Replacements in an antibody against a Bradyrhizobium DUF6894 domain-containing protein

Target (residues named without a prefix): MVKFFFDLHEGGNVLRDEDGLDLPDGRRAEVKAWHTACDVAKDSAGHGDATVKVLVRDERAAVLTVELNARVSWKD

Starting Fv (H: heavy, L: light, each numbered sequentially): VH: EVQLVQSGAEVKKPGESLKISCKGSGYSLNILPLGWVRQMPGKGLEWMGDIHLSKGNTYYSEKFKVQVTISADKSISTAYLQWSSLKASDTAMYYCARLKPPVDFGKSYWGQGTLVTVSS VL: DIVMTQTPLSLSVTPGQPASISCRSSQSLLNIFGFNKLHWYLQKPGQSPQLLIYEGTDRAEGVPDRFSGSGSGTDFTLKISRVEAEDVGVYYCMQYLEYPYTFGQGTKVEIK

Modelled complex:
């Protein structure tokens, strides 16, 4: 088990994860980060473009980042 | 340390207005929704609605949509639940909570509850 | 609205014996990434609810390993391998797949 930390970035706002989560490996952390990013992006529905980033760290260093970008383009 | 601190107990009469509060303490940013949950005396939990503090988005359970107003003041990280005209059937415990924990896997934050008693 | 049905609604357990609580949803709670959007809460007498199990199977921080969640889709189970006096209270499942979020009716667990 490895302790991973999931920092959420949205619209210039940052929520730093101070407690972390024990997971078997980085692939499981990637899936959790994907899930987190999608849930946050869902909350932005109807409010234009959105950029959501989840930075995954272990106790030593950054491991991976999941970034979702949503763009709304009106035809005209 | 993250805490949700609610305003104190209220005793009101039918027809009176009321606004109760939930302040996030230790929140560095208010990205995630805060929900309101009702528990009538001796009954289970009922989700009333959510508000996303930084964006002002609100979602209501259809049951509560007309009965209450959910709002926030993001400058002080505070959410509100408000009635324009209380009824005796509004007597309940009201909790604010972070029900959806995407970055706090394994954590749940609930306020201590605000008891509202409405009687003539 | 997704209906959450708990069984049993009340449970009396001899200390040290196992307990099992079922939660059934009216539709699958599995999202497109394969996560079940279901939590289990315990509300001890006089307290706010506390998270026990998130996403159907994962124990919350500080929750003893005698608590376990299992199931997927529409059928979920919370098990307590050996019930202790501190486990008394009302257990709720809650779905957060889609609005409105909905709770089960609650299962009251008592010690015999």
């Amino acid at each position: 088990m490895v302790k991973f930390f999931f920092d959420l970035h949205e619209g210039g706002n940052v929520l730093r994860d101070e407690d972390g989560l024990d997971l078997p490996d980085g692939r499981r952390a990637e899936v959790k980060a994907w899930h987190t990013a999608c849930d946050v992006a869902k909350d932005s529905a109807g409010h234009g473009d959105a950029t959501v980033k989840v930075l995954v760290r272990d106790e030593r260093a950054a491991v991976l980042t999941v970034e979702l970008n949503a763009r709304v383009s009106w035809k005209d | 340390e993250v805490q949700l601190v609610q305003s104190g107990a209220e005793v009101k009469k039918p027809g009176e207005s009321l606004k109760i509060s939930c302040k996030g303490s230790g929140y560095s940013l208010n990205i995630l929704p805060l929900g309101w949950v009702r528990q009538m005396p001796g009954k289970g939990l009922e989700w009333m609605g959510d508000i996303h503090l930084s964006k002002g988005n609100t979602y209501y359970s259809e049951k509560f949509k007309v009965q209450v107003t959910i709002s926030a003041d993001k400058s002080i990280s505070t959410a509100y639940l408000q009635w324009s005209s209380l009824k005796a059937s509004d007597t309940a415990m009201y909790y604010c909570a972070r029900l959806k924990p995407p970055v706090d896997f394994g954590k749940s934050y609930w306020g201590q509850g605000t008891l509202v008693t409405v009687s003539s | 609205d997704i209906v959450m049905t708990q069984t049993p609604l009340s449970l009396s357990v001899t200390p040290g014996q196992p307990a099992s609580i079922s939660c059934r949803s009216s539709q699958s709670l599995l999202n497109i990434f394969g996560f079940n959007k279901l939590h289990w809460y315990l509300q001890k007498p006089g307290q706010s609810p506390q998270l026990l199990i998130y996403e159907g199977t994962d124990r919350a921080e500080g929750v003893p390993d005698r608590f376990s969640g299992s199931g997927s889709g529409t059928d979920f189970t919370l098990k307590i391998s050996r019930v202790e006096a501190e486990d008394v209270g009302v257990y709720y499942c809650m779905q957060y797949l889609e609005y409105p979020y909905t709770f089960g009716q609650g299962t009251k667990v008592e010690i015999k």

All structures and binding outcomes here are computed predictions, not measurements.

1. How does a candidate with H:Leu32 to Asp, H:Phe105 to Gly, H:Lys107 to Gln and L:Phe35 to Tyr compare with the starting design? H:Leu32 touches Leu15; H:Phe105 covers Phe6, Leu21 and Lys32; H:Lys107 pairs with Asp19; and L:Phe35 meets Lys32 and His35. Result: Its predicted affinity falls short, so the starting design stays. No reliable pose emerges, though removing hydrophobic side chains and a salt bridge is plausibly costly.

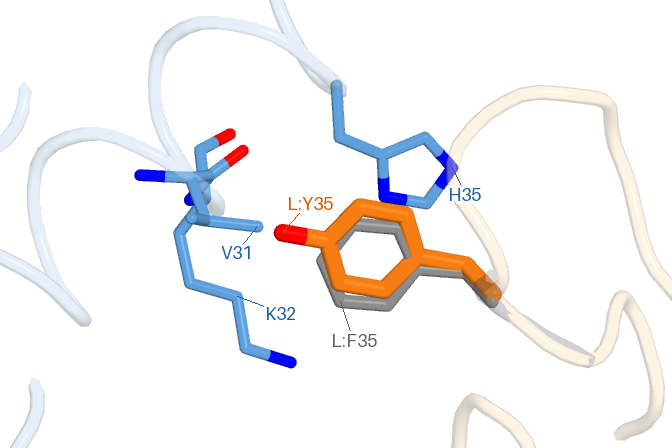
L:Phe35 to Tyr is overlaid on the earlier pose near Val31, Lys32 and His35, with the old side chain gray, the new orange and target residues blue. Dashes in these pictures mark polar contacts in a single prediction; a bond that most other predictions lack is treated as absent in the text.

2. Do H:Ser54 to Gly, H:Tyr59 to Phe, L:Asn31 to Asp and L:Phe35 to Ser make the binder stickier? H:Ser54 grazes Asn13, H:Tyr59 grazes Ala45, L:Asn31 hydrogen-bonds to His35, and L:Phe35 rests against Lys32 and His35. Result: No, it is predicted to be about equally sticky, and nothing is kept. H:Phe59 still grazes Ala45, while the other new residues make no lasting contact. A new contact between H:Lys55 and Glu10 may offset the losses.

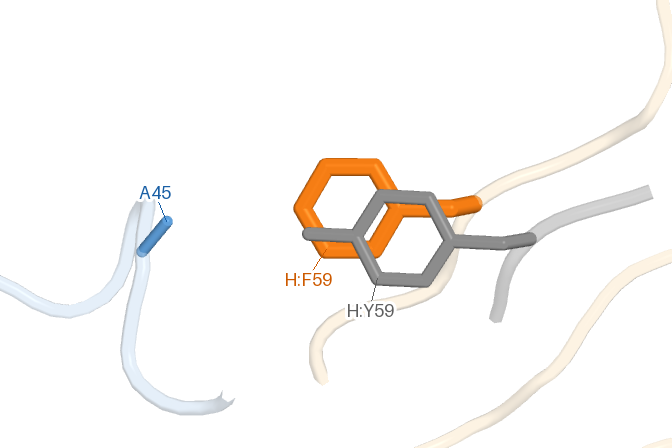
H:Tyr59 to Phe is shown beside Ala45.

3. True or false: H:Pro102 to Val weakens binding? The proline's backbone hydrogen-bonds to Thr36. Result: False, predicted binding strengthens, and this becomes the best design so far. The valine lies against Val40 instead. Its branched hydrocarbon side chain may suit that nonpolar spot on the helix, or removing proline may let the loop settle better.

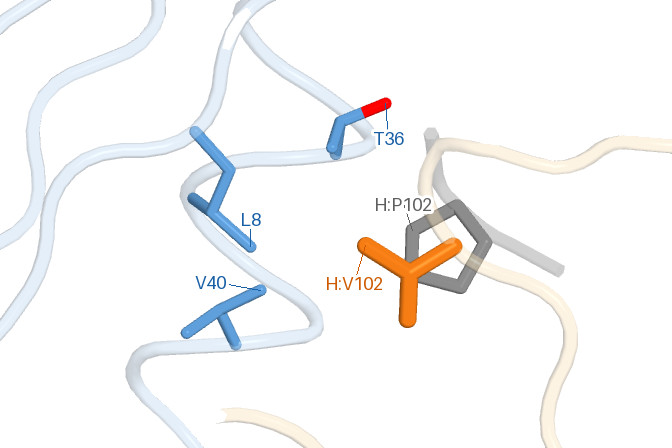
H:Pro102 to Val is shown with Leu8, Thr36 and Val40.

4. Does the binder hold on more tightly with H:Asn30 to Thr, H:Lys55 to Asn and L:Phe35 to His? H:Asn30 brushes Asn13, H:Lys55 bonds with Glu10 and Ser44, and L:Phe35 covers Val31, Lys32 and His35. Result: Seemingly not; its predicted grip loosens, and the candidate is dropped. The pose is too uncertain to explain why, although asparagine cannot preserve the salt bridge to Glu10.

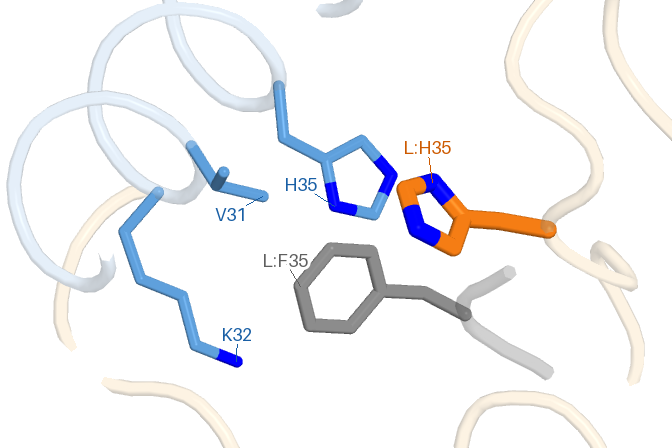
L:Phe35 to His is shown with Val31, Lys32 and His35.

5. How does a candidate with H:Asp104 to Leu, L:Lys37 to Tyr and L:Glu98 to Gly compare in affinity? Neither acidic residue has a stable contact, while L:Lys37 hydrogen-bonds to His35 and forms a salt bridge with Asp39. Result: It is predicted to outperform the best design so far and takes its place. H:Leu104 grazes Asp19, L:Tyr37 leans on His35, L:Gly98 stays clear, and H:Lys100 now pairs with Asp39. Shedding negative charge near an acidic target may help, though no replacement is tested alone.

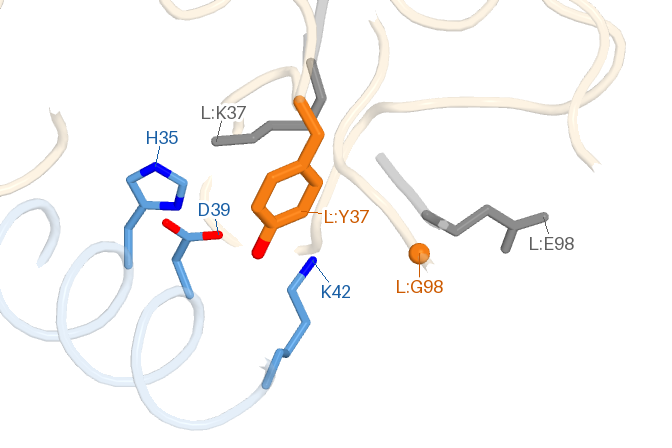
L:Lys37 to Tyr and L:Glu98 to Gly are shown with His35, Asp39 and Lys42.

6. Do H:Asn30 to Ser, H:Ile31 to Trp and L:Asn31 to Leu make the binder stickier? H:Asn30 brushes Asn13; H:Ile31 sits among Leu8, Glu10, Asn13, Val14 and Leu15; and L:Asn31 hydrogen-bonds to His35. Result: No, it is modelled as less sticky and is set aside. H:Trp31 keeps the isoleucine's partners except Val14, while H:Ser30 and L:Leu31 make no lasting contact. Tryptophan may be too bulky for this strand surface, and leucine's side chain cannot hydrogen-bond.

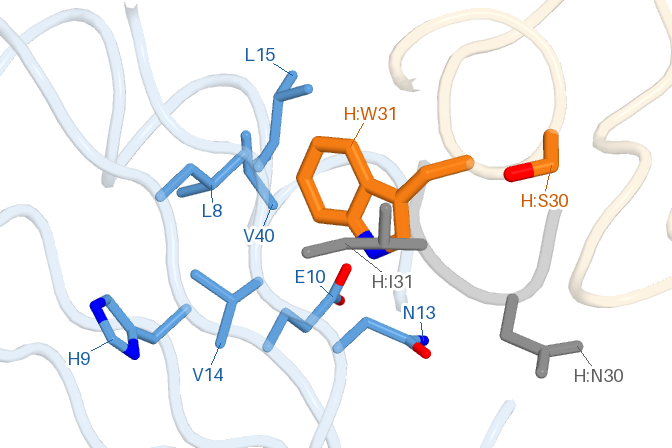
H:Ile31 to Trp and H:Asn30 to Ser are shown near Leu8, Glu10, Asn13, Val14 and Leu15.

7. True or false: H:Ile31 to Phe, H:Ser54 to Gly and H:Pro101 to Tyr weaken binding? H:Ile31 covers the patch around Leu8 and Leu15, H:Ser54 grazes Asn13, and H:Pro101 has no stable partner. Result: False, computed binding strengthens, and all three carry forward. H:Phe31 covers most of the same patch, and H:Gly54 still grazes Asn13. H:Tyr101 lies against Asp39 and Val40, hydrogen-bonding to their backbones and to Asp43. A ring tipped with a hydroxyl probably suits this partly polar stretch of helix.

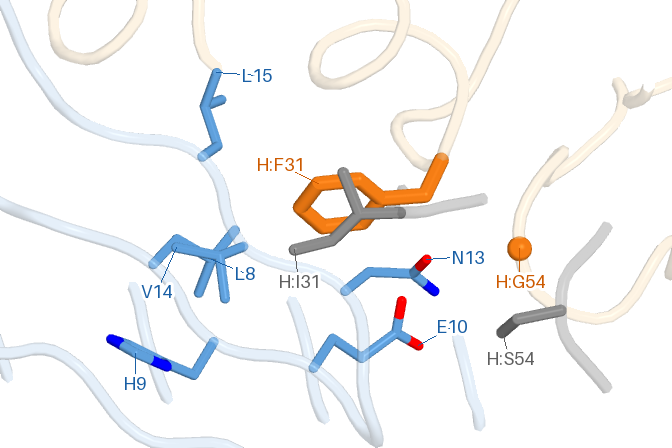
H:Ile31 to Phe and H:Ser54 to Gly are shown near Leu8, Glu10, Asn13 and Leu15.

8. Does the binder hold on more tightly with H:Lys55 to Ser, H:Leu104 to Asp and L:Tyr54 to Met? H:Lys55 hydrogen-bonds to the backbones of His47 and Asp49; H:Leu104 meets Phe6, Lys32 and Thr36; and the framework residue L:Tyr54 skims Leu21. Result: Seemingly not; its predicted grip loosens sharply, and nothing is kept. All three positions lose contact. Aspartate is probably a poor match for Phe6 and the nearby acidic loop, and serine seems too short to reach lysine's partners.

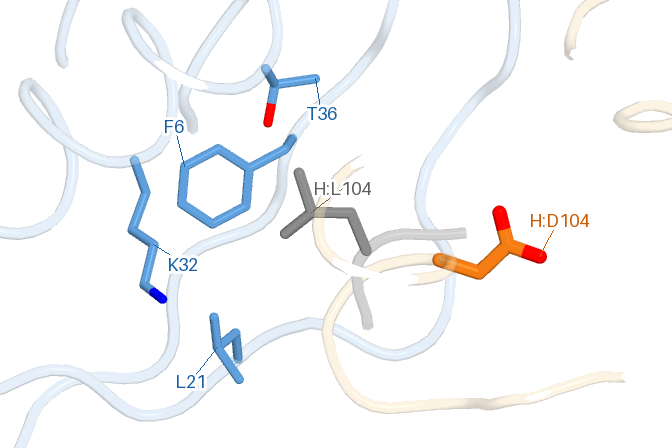
H:Leu104 to Asp is shown with Phe6, Leu21, Lys32 and Thr36.

9. How does a candidate with H:Leu32 to Ile, H:Tyr59 to Arg and L:Phe33 to Ser compare? H:Leu32 touches Leu15, H:Tyr59 hydrogen-bonds to His47, and L:Phe33 lies across Val31, Trp34, His35 and Cys38. Result: Its predicted affinity falls far short of the best design so far, which stays. H:Ile32 only skims Leu15, H:Arg59 only skims Asp43, and L:Ser33 loses the helix. Uncovering that largely hydrophobic patch likely contributes.

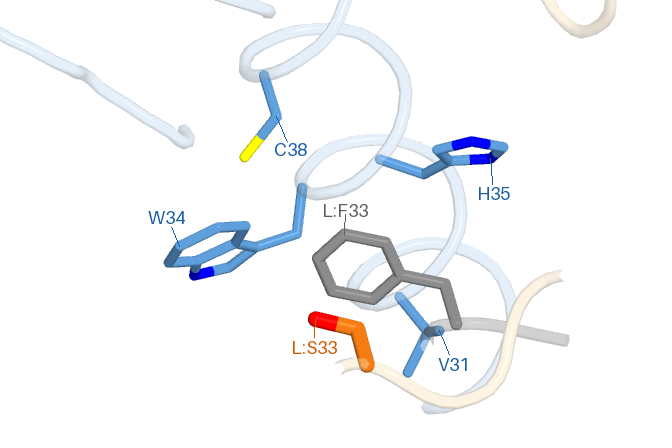
L:Phe33 to Ser is shown with Val31, Trp34, His35 and Cys38.

10. Do H:Ser28 to Asn, H:Leu29 to Ser and H:Gly106 to Ala make the binder stickier? H:Ser28 touches Leu15, H:Leu29 has no stable target contact, and H:Gly106 brushes Asp19. Result: No, it is predicted to be less sticky and is dropped. None of the new residues engages the target, and H:Tyr101 loses its hydrogen bonds to the helix backbone, suggesting an indirect effect on loop shape.

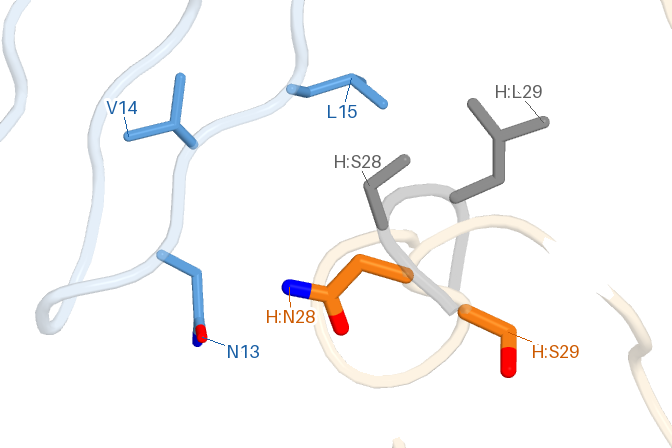
H:Ser28 to Asn and H:Leu29 to Ser are shown with Asn13, Val14 and Leu15.

11. True or false: H:His52 to Arg weakens binding? The histidine makes only glancing contact with Asp43. Result: True, predicted binding weakens, so the replacement is not kept. Arginine also just grazes Asp43, forming no salt bridge. H:Tyr101 loses its bond to Val40 and H:Leu104 leaves Lys32, so the longer side chain may disturb the fit without repaying the cost.

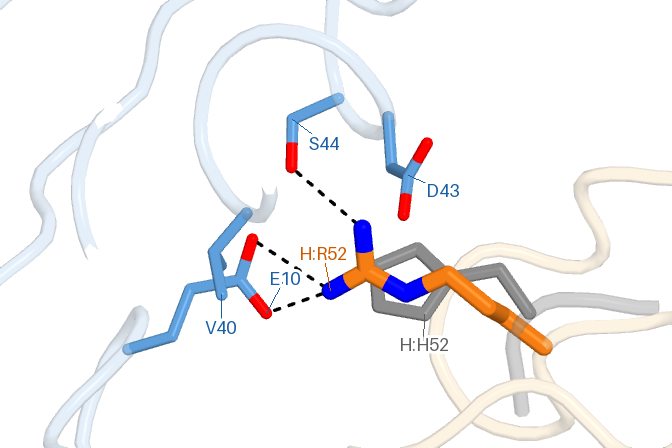
H:His52 to Arg is shown with Glu10, Val40, Asp43 and Ser44.

12. Does the binder hold on more tightly with H:Phe31 to Thr, H:Leu104 to Val and L:Phe35 to Lys? H:Phe31 covers Leu8, Glu10, Asn13 and Leu15; H:Leu104 meets Phe6, Lys32 and Thr36; and L:Phe35 meets Val31, Lys32 and His35. Result: Seemingly not; its modelled grip is far looser, and it is discarded. H:Thr31 retains only Asn13 and Leu15, and H:Val104 only Phe6. L:Lys35 gains a salt bridge with Asp39, apparently too little to make up for the lost packing.

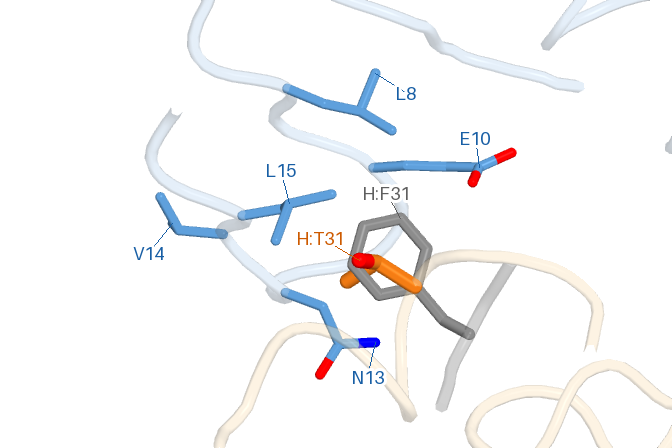
H:Phe31 to Thr is shown near Leu8, Glu10, Asn13 and Leu15.

13. How does a candidate with H:Leu29 to His, H:Phe31 to Tyr and L:Phe33 to Trp compare? H:Leu29 has no stable target contact, H:Phe31 covers the Leu8 and Leu15 patch, and L:Phe33 covers the helix around Trp34. Result: Its computed affinity falls far short, and nothing carries forward. H:His29 stays clear, and L:Trp33 keeps the same partners. H:Tyr31 hydrogen-bonds to Asn13 but leaves Leu8, Glu10 and Leu15, perhaps because its hydroxyl fits poorly against the leucines.

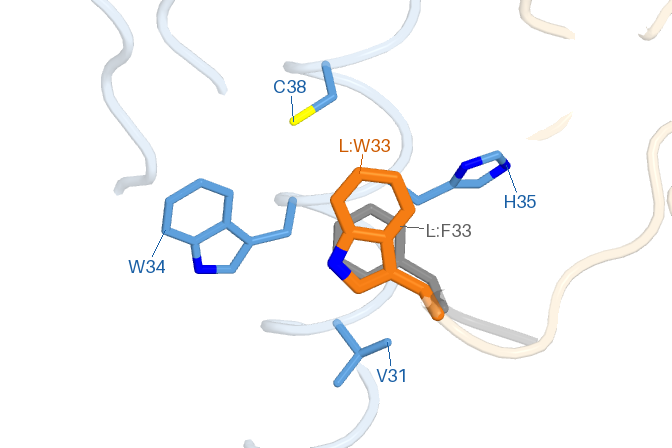
L:Phe33 to Trp is shown with Val31, Trp34, His35 and Cys38.

14. Do H:Phe31 to Leu, H:Leu32 to Lys, H:Tyr59 to Met and L:Phe35 to His make the binder stickier? H:Phe31 and H:Leu32 share the Leu15 patch, H:Tyr59 hydrogen-bonds to His47, and L:Phe35 covers Val31, Lys32 and His35. Result: No, it is predicted to be far less sticky and is dropped. The binder shifts on the target. H:Leu31 keeps only Leu15, H:Lys32 and H:Met59 merely brush the old partners, and L:His35 holds only His35, adding a hydrogen bond. Reduced hydrophobic coverage is a likely cause.

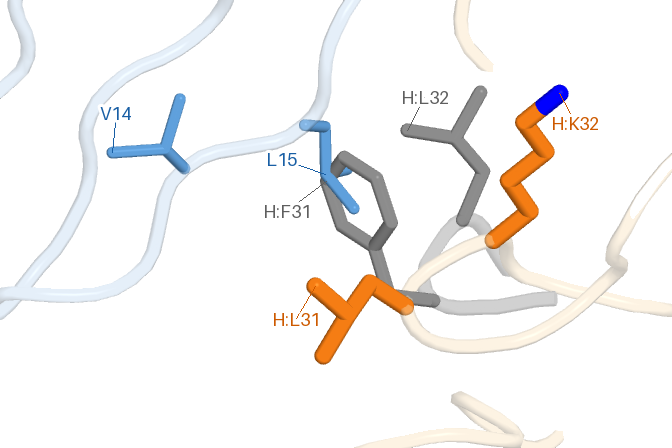
H:Phe31 to Leu and H:Leu32 to Lys are shown with Val14 and Leu15, the old binder overlaid on the new pose.

15. True or false: H:Leu29 to Pro, H:His52 to Arg, H:Lys55 to Tyr and H:Gly106 to Thr weaken binding? H:Leu29 has no stable partner, H:His52 grazes Asp43, H:Lys55 bonds to the backbones of His47 and Asp49, and H:Gly106 brushes Asp19. Result: False, predicted binding strengthens, and all four are kept. H:Pro29 reaches Leu15, H:Arg52 forms a salt bridge with Asp43, and H:Thr106 stays clear. H:Tyr55 hydrogen-bonds to Glu10 and Asn13 and rests against His47. Since the arginine alone was unfavorable, the accompanying replacements may help position it.

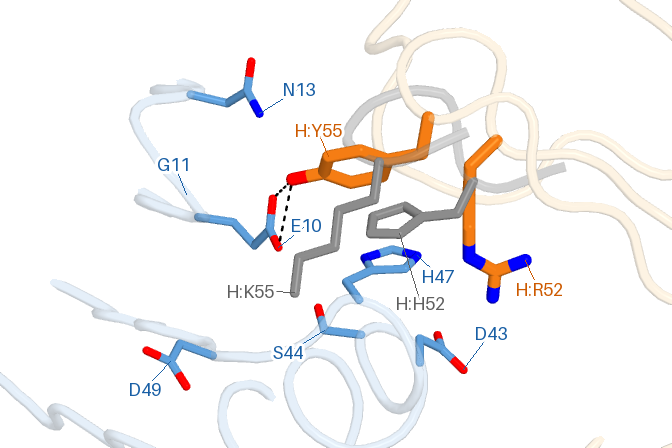
H:Lys55 to Tyr and H:His52 to Arg are shown near Glu10, Asn13, Asp43, His47 and Asp49.

16. Does the binder hold on more tightly with H:Tyr101 to Asn? The tyrosine lies along Asp39, Val40 and Asp43, hydrogen-bonding to each. Result: Seemingly not; its predicted grip loosens, so tyrosine stays. Asparagine makes no lasting contact. It can form hydrogen bonds, but probably lacks the reach and broad surface this site rewards.

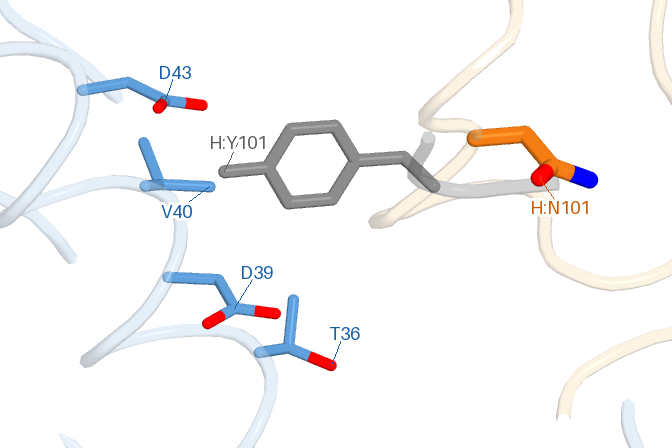
H:Tyr101 to Asn is shown with Thr36, Asp39, Val40 and Asp43.

17. How does a candidate with L:Phe33 to Val compare? The phenylalanine rests on Trp34, His35 and Cys38. Result: Its predicted affinity falls far short of the best design so far, which stays. Valine loses the patch, as serine did in candidate 9. Hydrophobicity alone seems insufficient without the size to reach the helix.

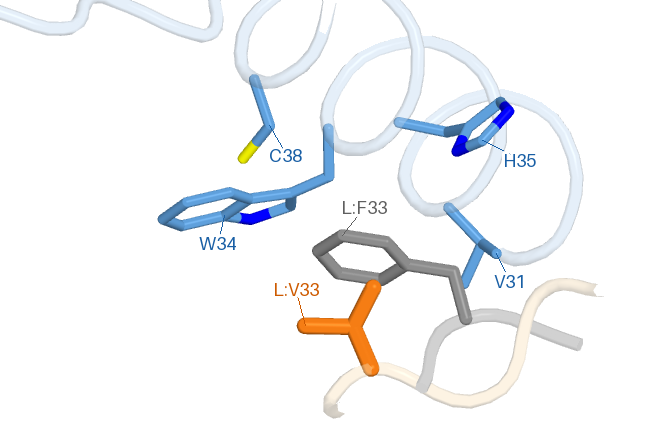
L:Phe33 to Val is shown with Val31, Trp34, His35 and Cys38.

The best design overall is candidate 15, which has a confidently modelled interface and is predicted to bind far better than the start. It combines the replacements of candidates 3, 5, 7 and 15.

Final design: VH: EVQLVQSGAEVKKPGESLKISCKGSGYSPNFLPLGWVRQMPGKGLEWMGDIRLGYGNTYYSEKFKVQVTISADKSISTAYLQWSSLKASDTAMYYCARLKYVVLFTKSYWGQGTLVTVSS VL: DIVMTQTPLSLSVTPGQPASISCRSSQSLLNIFGFNYLHWYLQKPGQSPQLLIYEGTDRAEGVPDRFSGSGSGTDFTLKISRVEAEDVGVYYCMQYLGYPYTFGQGTKVEIK

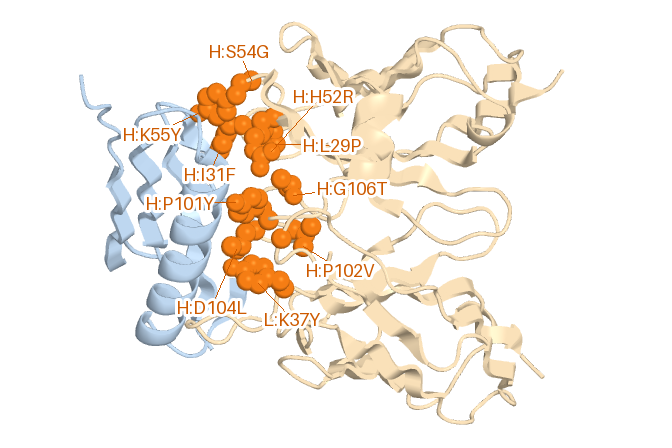
The final complex is shown with the target pale blue, the binder pale orange and side chains that differ from the start as orange spheres.

What does this target want from a binder? The predictions favor aromatic rings along its helix, most clearly L:Phe33 against Trp34, His35 and Cys38, and H:Tyr101 against Asp39, Val40 and Asp43. Single replacements support both. Another favors valine over proline at H:102, although its Val40 contact does not persist.

Evidence elsewhere comes from combined replacements and modelled contacts. The predictions favor H:Phe31 on Leu8 and Leu15, hydrophobic H:Leu104 and H:Phe105 around Phe6, and hydrogen-bonding tyrosines at H:55 and L:37. Complementary charges surround this packing: H:Lys100 and H:Arg52 face Asp43, H:Lys107 faces Asp19, and L:Glu55 faces Lys32.

The predictions argue against shrinking L:Phe33 or H:Tyr101 and, less directly, against aspartate at H:104 or a polar or oversized residue at H:31. L:Phe35 is less clearly needed, since a candidate with serine there fares about the same. Arginine at H:52 is favored only in the combination where it forms its salt bridge, so a nearby opposite charge appears not to be enough.